# Designing a minibinder against a bacterial HEAT repeat protein

The target is a bacterial HEAT repeat-containing protein, or possibly one domain of it. The binding site lies mostly on helices.

Target sequence: MDPKSLSGKFPWITKEGFFDPAQYPIDGVLKQALSNDDQQFRTGLHLLWSMYHHGRQEAAVFLLGLLVACEDDWERRIRIVEALNGVDTKPCANLLFGELRRVKSSNTTRRYLASVIKVLASLPTDLTRAGFESLAQDKSFSQKMRDKFKAVLRNDPFGDEFPW

Starting binder, 85 residues: MLDLSDEELKEKAKKALEFMYKELGERNIDDVDEDTIELYLLPFKLRGKDIEVFLFKFYRKDGRKVVMWVFIDGDKVFNFFINVN

The two are predicted to dock like this:
């Protein structure tokens, strides 16, 4: 189908036939991202991520809300956390630090916690330094966990090689 | 995080909760399992303006999940999104 032939039928298709994420309806995307169907869920996540990176700042709020709304489906939670990559905001950092304190490390949560640390480590240091410093000094975490937080603070290129 | 006093935050949360129940009533949803209500504050800056977003997650008594975002600018709700499963 020629994308230009869709112009005027859908407000999110420009006269040149390009997708305009600023015009795409977010209600439908949220419904997809909240779906139990894995394909719809993944599509909704990708669309929200794309909307954010094309200037729809409210998409970040919806991505954060999906993490809050998600049950303890650790594979879905990993997908949501991965979609937060590059969401360089203080609320994103705060929510992810909260996840590290809320979710106890276990065989079933280890991959999720690793994904949270990875995304936090990719955020600007002015958003994350205080949080990692606090975690590194929190004796409720094991020494191995505190060492991982310290490795992030040092910008250690081998930090992600630590076993979980 | 928004720089709000505890009292200001409580007033905005009350406004968001009142809006939620009003919207549910307009949708003929009267079976909220109130013991399941979770409320989250997602502060956000939109085009330089501080916006409070209140996220509600709860279940209806028949088990259907509801998720609702309520957007507040100052003392007014200016947008919302709701999903009823």
């Amino acid at each position: 189908m020629d994308p230009k032939s869709l112009s005027g039928k859908f407000p999110w298709i420009t006269k040149e036939g390009f997708f305009d994420p600023a015009q795409y309806p977010i209600d439908g995307v949220l419904k997809q991202a909240l779906s139990n169907d894995d394909q719809q869920f993944r599509t909704g996540l990708h669309l929200l991520w794309s909307m954010y990176h094309h200037g729809r700042q409210e998409a970040a709020v919806f991505l954060l809300g999906l993490l809050v709304a998600c049950e303890d489906d650790w594979e879905r939670r990993i997908r949501i956390v991965e979609a937060l990559n590059g969401v360089d905001t203080k609320p994103c950092a705060n929510l992810l630090f909260g996840e590290l304190r809320r979710v106890k490390s276990s065989n079933t949560t280890r991959r999720y916690l690793a994904s949270v640390i990875k995304v936090l480590a990719s955020l600007p240091t002015d958003l994350t330094r205080a949080g990692f410093e606090s975690l590194a000094q929190d004796k409720s975490f094991s020494q191995k966990m505190r060492d991982k937080f310290k490795a992030v603070l040092r910008n250690d290129p081998f930090g992600d090689e630590f076993p979980w | 995080m928004l720089d709000l006093s505890d009292e200001e935050l409580k007033e905005k949360a009350k406004k968001a909760l009142e809006f939620m129940y009003k919207e549910l009533g307009e949708r003929n949803i009267d079976d909220v399992d109130e013991d399941t209500i979770e409320l989250y504050l997602l502060p956000f800056k939109l085009r330089g303006k501080d916006i409070e977003v209140f996220l509600f997650k709860f279940y209806r008594k028949d088990g259907r999940k509801v998720v609702m975002w309520v957007f507040i600018d100052g003392d007014k709700v200016f947008n919302f999104f709701i999903n009823v499963n």

Target residues L30, L34, V61, F62, L64 and V68 give the site a hydrophobic surface, joined by polar D27, K31, Q57, E58 and the loop residue E71. The binder faces it with four strands. Every structure and outcome here is a model's prediction, untested by experiment.

Each mutant is compared with the working design, the best so far. All changes are in the binder.

## Y40G and K57E

Is this pair predicted to be favourable or unfavourable for binding? Strongly unfavourable. In strand 1, Y40 packs against target V68; in strand 2, K57 touches target A69 and forms a salt bridge with target E71. The mutant has no reliable pose. Losing the ring and placing like charges together could both contribute.

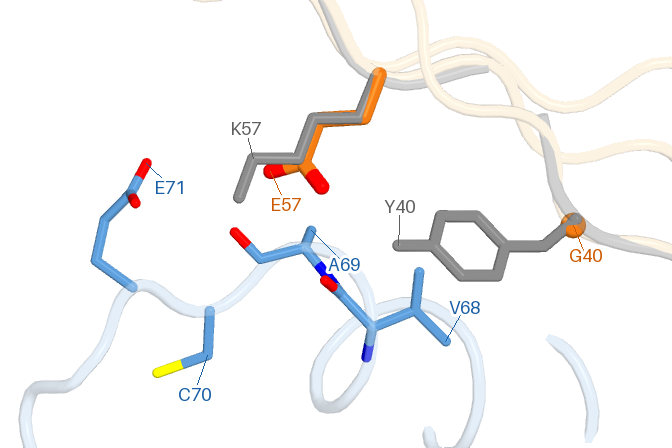
Y40G and K57E, overlaid on the earlier pose near target V68, A69 and E71, with old side chains gray, new ones orange and target residues blue. Here and below, any dashes link polar atoms that lie close in one sampled model; a bond that most other predictions lack is treated as absent in the text.

## W69Y and F81I

Do these changes make the modelled binder less sticky? Yes, less sticky. W69 in strand 3 covers target L34, F62 and G65 and hydrogen-bonds to the target's V61 backbone. F81 in strand 4 covers target I26, D27, L30 and F62. The mutant cannot be placed confidently; the smaller replacements may underfill this surface.

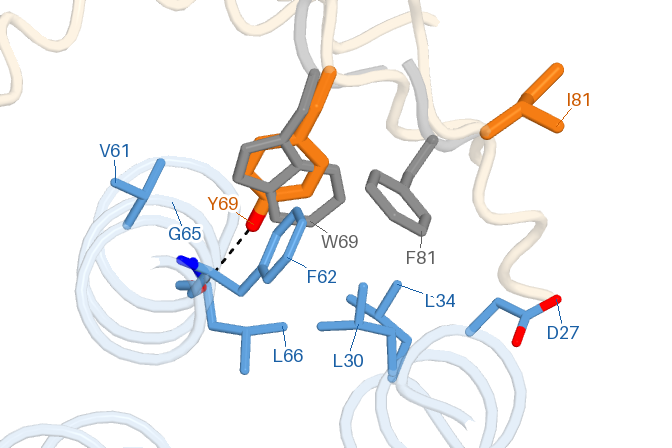
W69Y and F81I beside target L30, L34, V61 and F62.

## N83S

Claim: N83S improves predicted binding. Agree or disagree? Disagree; it is about equal. N83 in strand 4 rests against target L34, which serine only grazes, so that contact seems to matter little. The working design keeps asparagine.

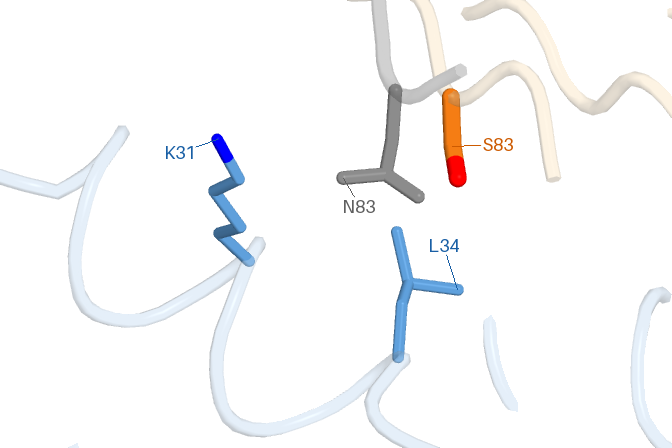
N83S beside target K31 and L34.

## L42F

Could L42F weaken the interaction? Unlikely; it should strengthen it greatly. Leucine in strand 1 only brushes target V61 and G65, whereas phenylalanine packs against target V61, L64 and P91, probably filling spare hydrophobic space. Binder F44 also gains target A60, and binder R47 forms a salt bridge with target E58. This mutant becomes the working design.

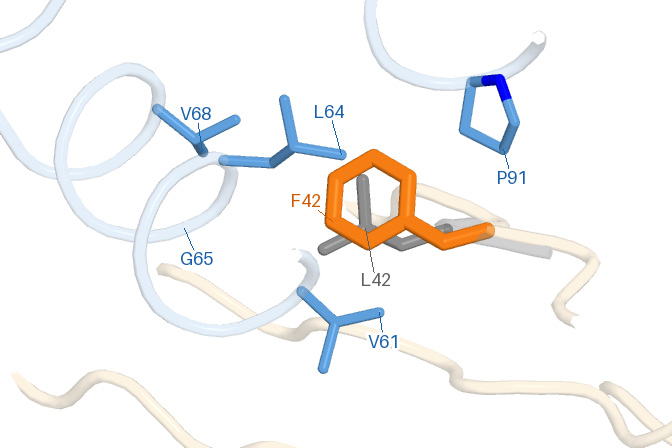
L42F among target V61, L64, G65, V68 and P91.

## L55D and F71W

Is this pair expected to help or hinder binding? It hinders it severely. L55 in strand 2 lies against target V68, and F71 in strand 3 against target V61 and F62. No dependable pose emerges. Aspartate brings charge to a greasy surface and tryptophan may crowd its site, but their effects cannot be separated.

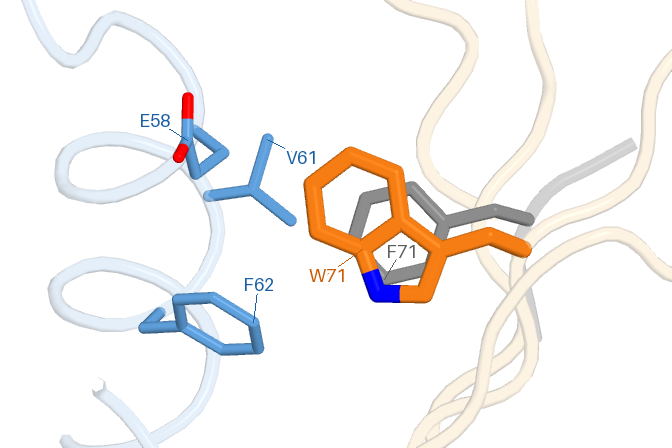
F71W beside target E58, V61 and F62.

## P43V and W69V

Does the modelled binder lose grip with these changes? Yes, a great deal. P43 in strand 1 skims target P91, and valine there makes no lasting contact. W69 spans target L30, L34, V61, F62 and G65; its replacement keeps only V61 and cannot make a side-chain hydrogen bond. The pose shifts, trading old contacts for new. Losing the large ring is the likelier cause.

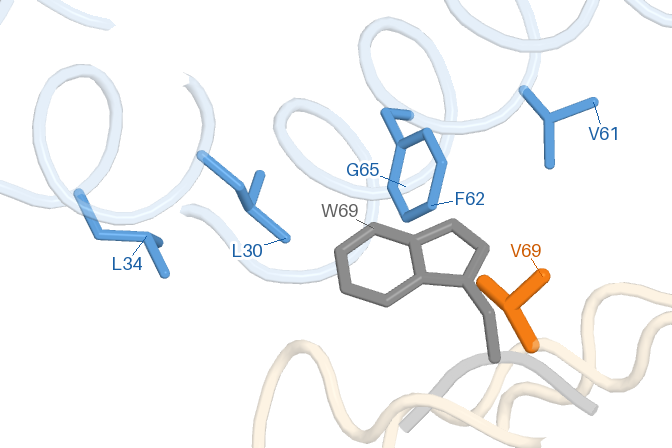
W69V among target L30, L34, V61, F62 and G65.

## L46G

Claim: L46G is predicted to bind better than the working design. Agree or disagree? Disagree; it binds far worse in the model. L46 in strand 1 hardly meets target Q57 and E58, and glycine only grazes Q57. Yet binder F44, R47 and K57 each lose a contact. Flexible glycine may loosen the strand that positions its neighbours.

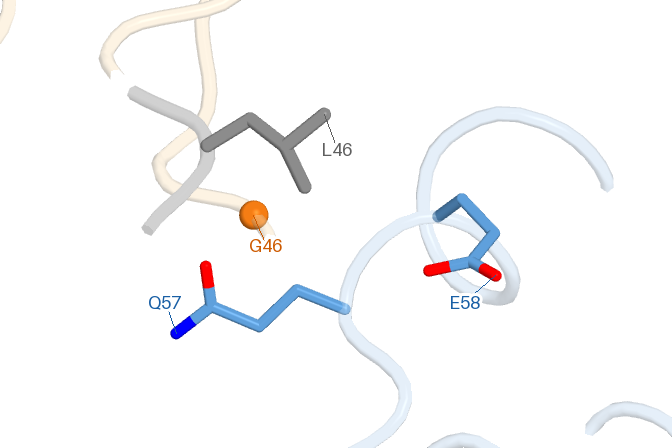
L46G near target Q57 and E58.

## K65R and F81D

Could this pair weaken the interaction? Yes, it likely weakens it sharply. K65 in strand 3 hydrogen-bonds to the target's A69 backbone and pairs with target E71. The mutant's pose is uncertain. Arginine preserves the charge, so suspicion falls on F81D, which swaps a ring for an acid near target L30, F62 and the acidic D27.

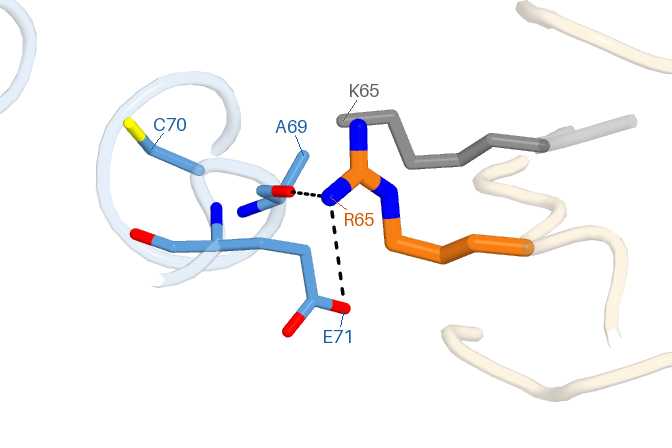
K65R beside target A69, C70 and E71.

## K65Q and F81Y

Are these changes predicted to be favourable or unfavourable? Favourable. Glutamine gives up the salt bridge with target E71 but keeps the backbone hydrogen bond and packs against target A69, which binder V67 stops packing on. Tyrosine preserves phenylalanine's contacts with target I26, D27, L30 and F62. Neither change can be credited alone, and both enter the working design.

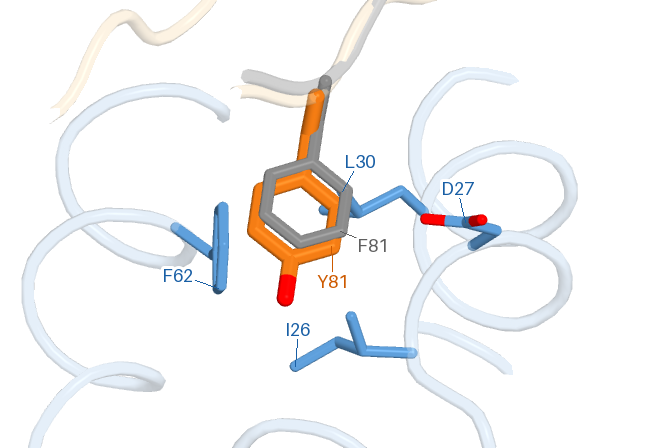
F81Y against target I26, D27, L30 and F62.

## V67L and N85Q

Does the modelled binder become less sticky with this pair? No, it becomes stickier. V67 in strand 3 scarcely reaches target A69; the longer leucine packs against both A69 and target L34, while binder W69 releases L34. Terminal N85 grazes target L34, and glutamine makes no stable contact. Leucine's reach is the plausible, though unisolated, explanation. Both changes are carried forward.

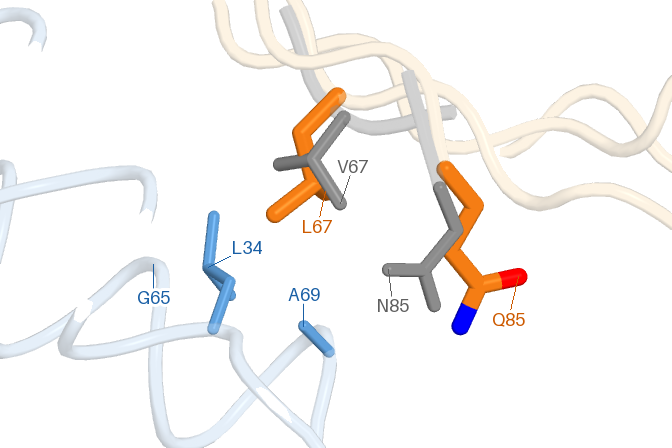
V67L and N85Q with target L34, G65 and A69.

## L55R and K57S

Claim: this mutant has higher predicted affinity. Agree or disagree? Disagree; it should be much lower. Binder L55 and K57 both press on target V68, and K57 also hydrogen-bonds to its backbone. The model finds no convincing pose. Arginine puts charge on a nonpolar contact, and serine is probably too short to replace lysine.

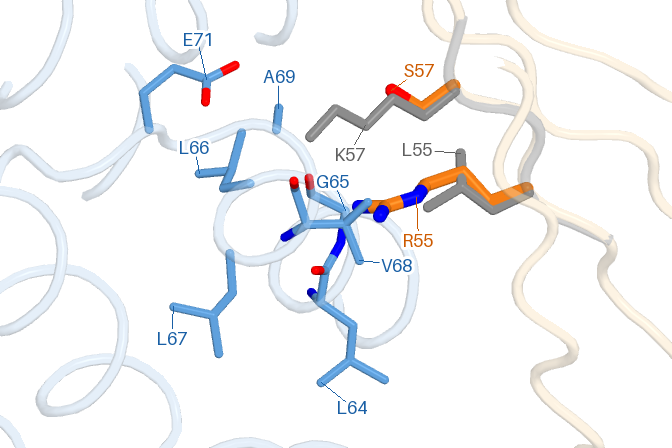
L55R and K57S, overlaid on the earlier pose near target L64, G65, V68 and E71.

## L67G

Could L67G weaken the interaction? Yes, a large loss is predicted. Glycine retains none of leucine's packing against target L34 and A69, and binder Y40 loses target L95. This single change suggests that position 67 needs a side chain, for packing, strand stability or both.

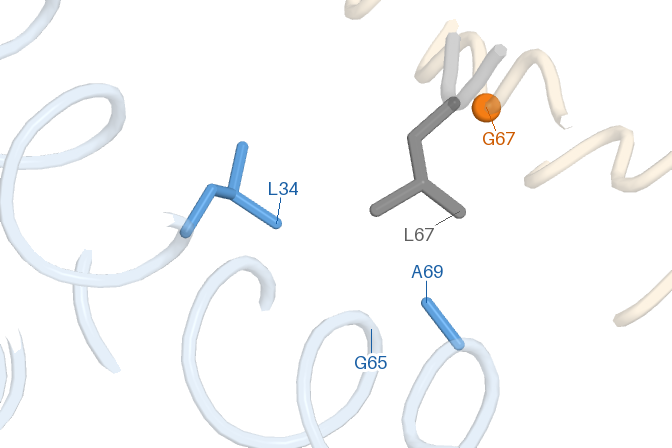
L67G near target L34, G65 and A69.

## K45Y and L46V

Is this pair favourable or unfavourable in the model? Unfavourable. Before and after, both strand 1 positions only skim target Q57, with position 46 also near target E58. Binder P43 and F44 gain target P91 and T89 respectively, but F44 loses target E58 and R47 loses its backbone hydrogen bond to target Q57. The effect appears indirect.

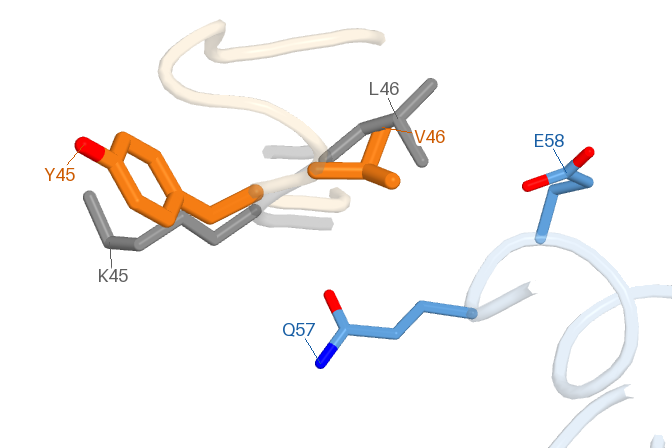
K45Y and L46V near target Q57 and E58.

## L46I and F71D

Is the binder expected to be less sticky with these changes? Yes, far less. Isoleucine packs on target E58 more than leucine does, but aspartate loses F71's hold on target E58, V61 and F62. The pose moves, drawing binder F44 toward target T89 and P91. An acid probably suits neither the hydrophobic patch nor its neighbouring glutamate.

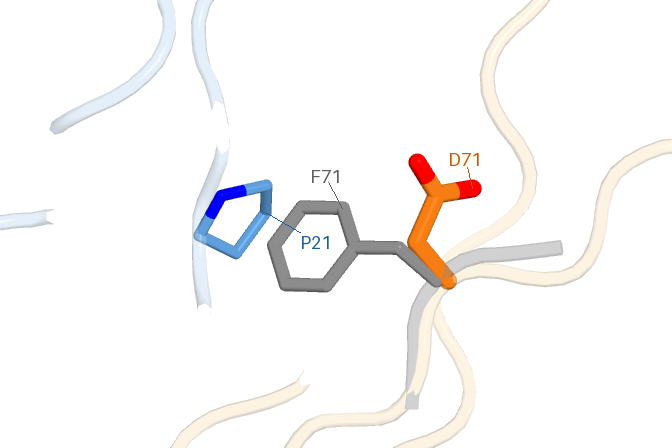
F71D and target P21, with the earlier binder overlaid on the mutant's pose.

## K45F and Y59E

Claim: these changes improve predicted binding. Agree or disagree? Disagree; they worsen it. Phenylalanine, like lysine, only brushes target Q57. Y59 in strand 2 hydrogen-bonds to target E71, whereas glutamate holds no contact and may be repelled. Binder Q65 also loses its hydrogen bond, and binder Y81 loses target L30.

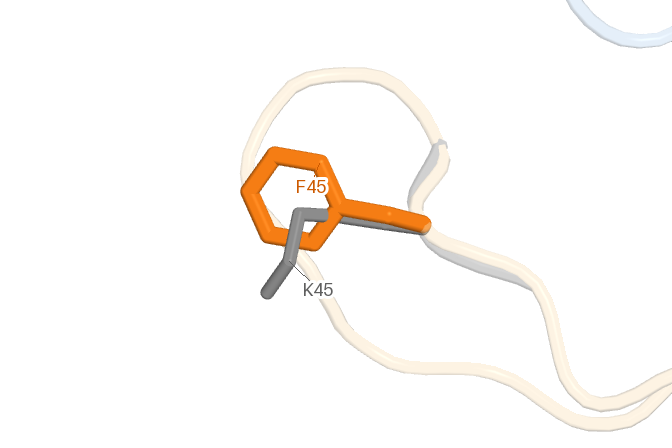
K45F, with no target residue close enough to draw.

## N83D

Could N83D weaken the interaction? Yes, it likely does. Aspartate keeps asparagine's packing against target L34 and adds a salt bridge to target K31, while binder K57 pairs with target E71. These contacts do not explain the decline, but they caution that extra salt bridges need not help.

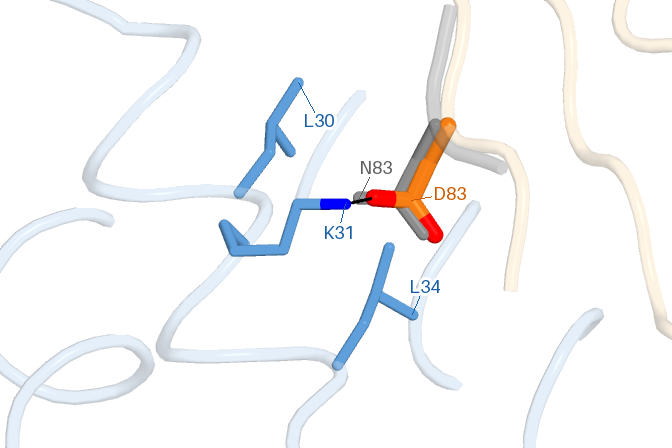
N83D beside target L30, K31 and L34.

## F44M and F71H

Is this pair predicted to be favourable or unfavourable? Very unfavourable. In strand 1, methionine keeps F44's contacts with target Q57, E58 and V61 but misses A60. Histidine holds none of F71's contacts, and binder R47 loses its salt bridge. The smaller, more polar ring at 71 may be the greater problem.

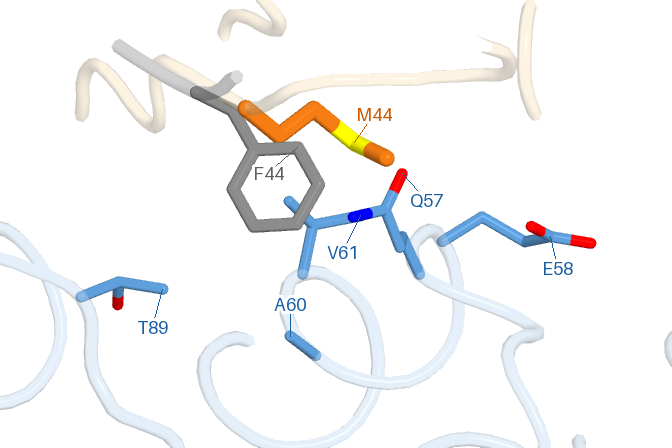
F44M among target Q57, E58, A60, V61 and T89.

## The final design

The best design carries L42F, K65Q, V67L, F81Y and N85Q. Its interface is modelled confidently, and it is predicted to bind far better than the starting binder.

Final sequence: MLDLSDEELKEKAKKALEFMYKELGERNIDDVDEDTIELYLFPFKLRGKDIEVFLFKFYRKDGRQVLMWVFIDGDKVFNFYINVQ

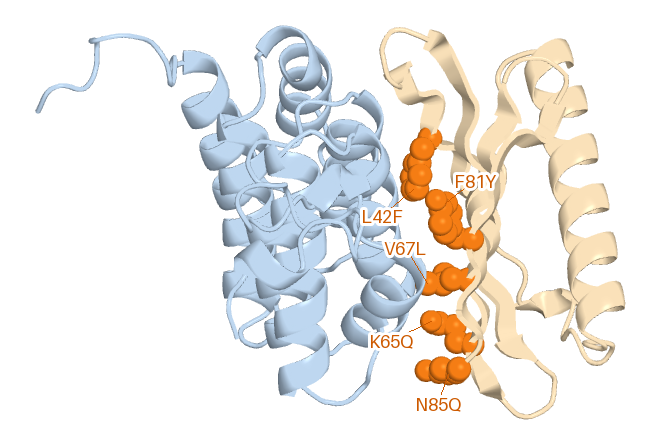
The final complex, with the target pale blue, the binder pale orange and side chains that differ from the start as orange spheres.

## What the target wants

The predictions favour broad aromatic cover of the target's helices. Binder F42, the clearest individual gain, sits on target V61, L64 and P91. Binder F44, W69, F71 and Y81 extend the cover across target V61, F62 and L30, while Y40 and L55 meet target V68 and L67 meets target L34 and A69. Much of this evidence comes from paired changes.

Around the rim, the favoured design uses polar binder side chains: K57 and Q65 for hydrogen bonds to the target backbone, Y59 for target E71, and R47 for target E58. Position 83 accepts neutral asparagine or serine, and the salt bridge from position 65 appears dispensable.

The predictions argue against glycine at binder positions 46 and 67 and aspartate at 83. Paired changes also warn against charge at 55, 71 or 81, acids near target E71, shrinking W69, and replacing F71.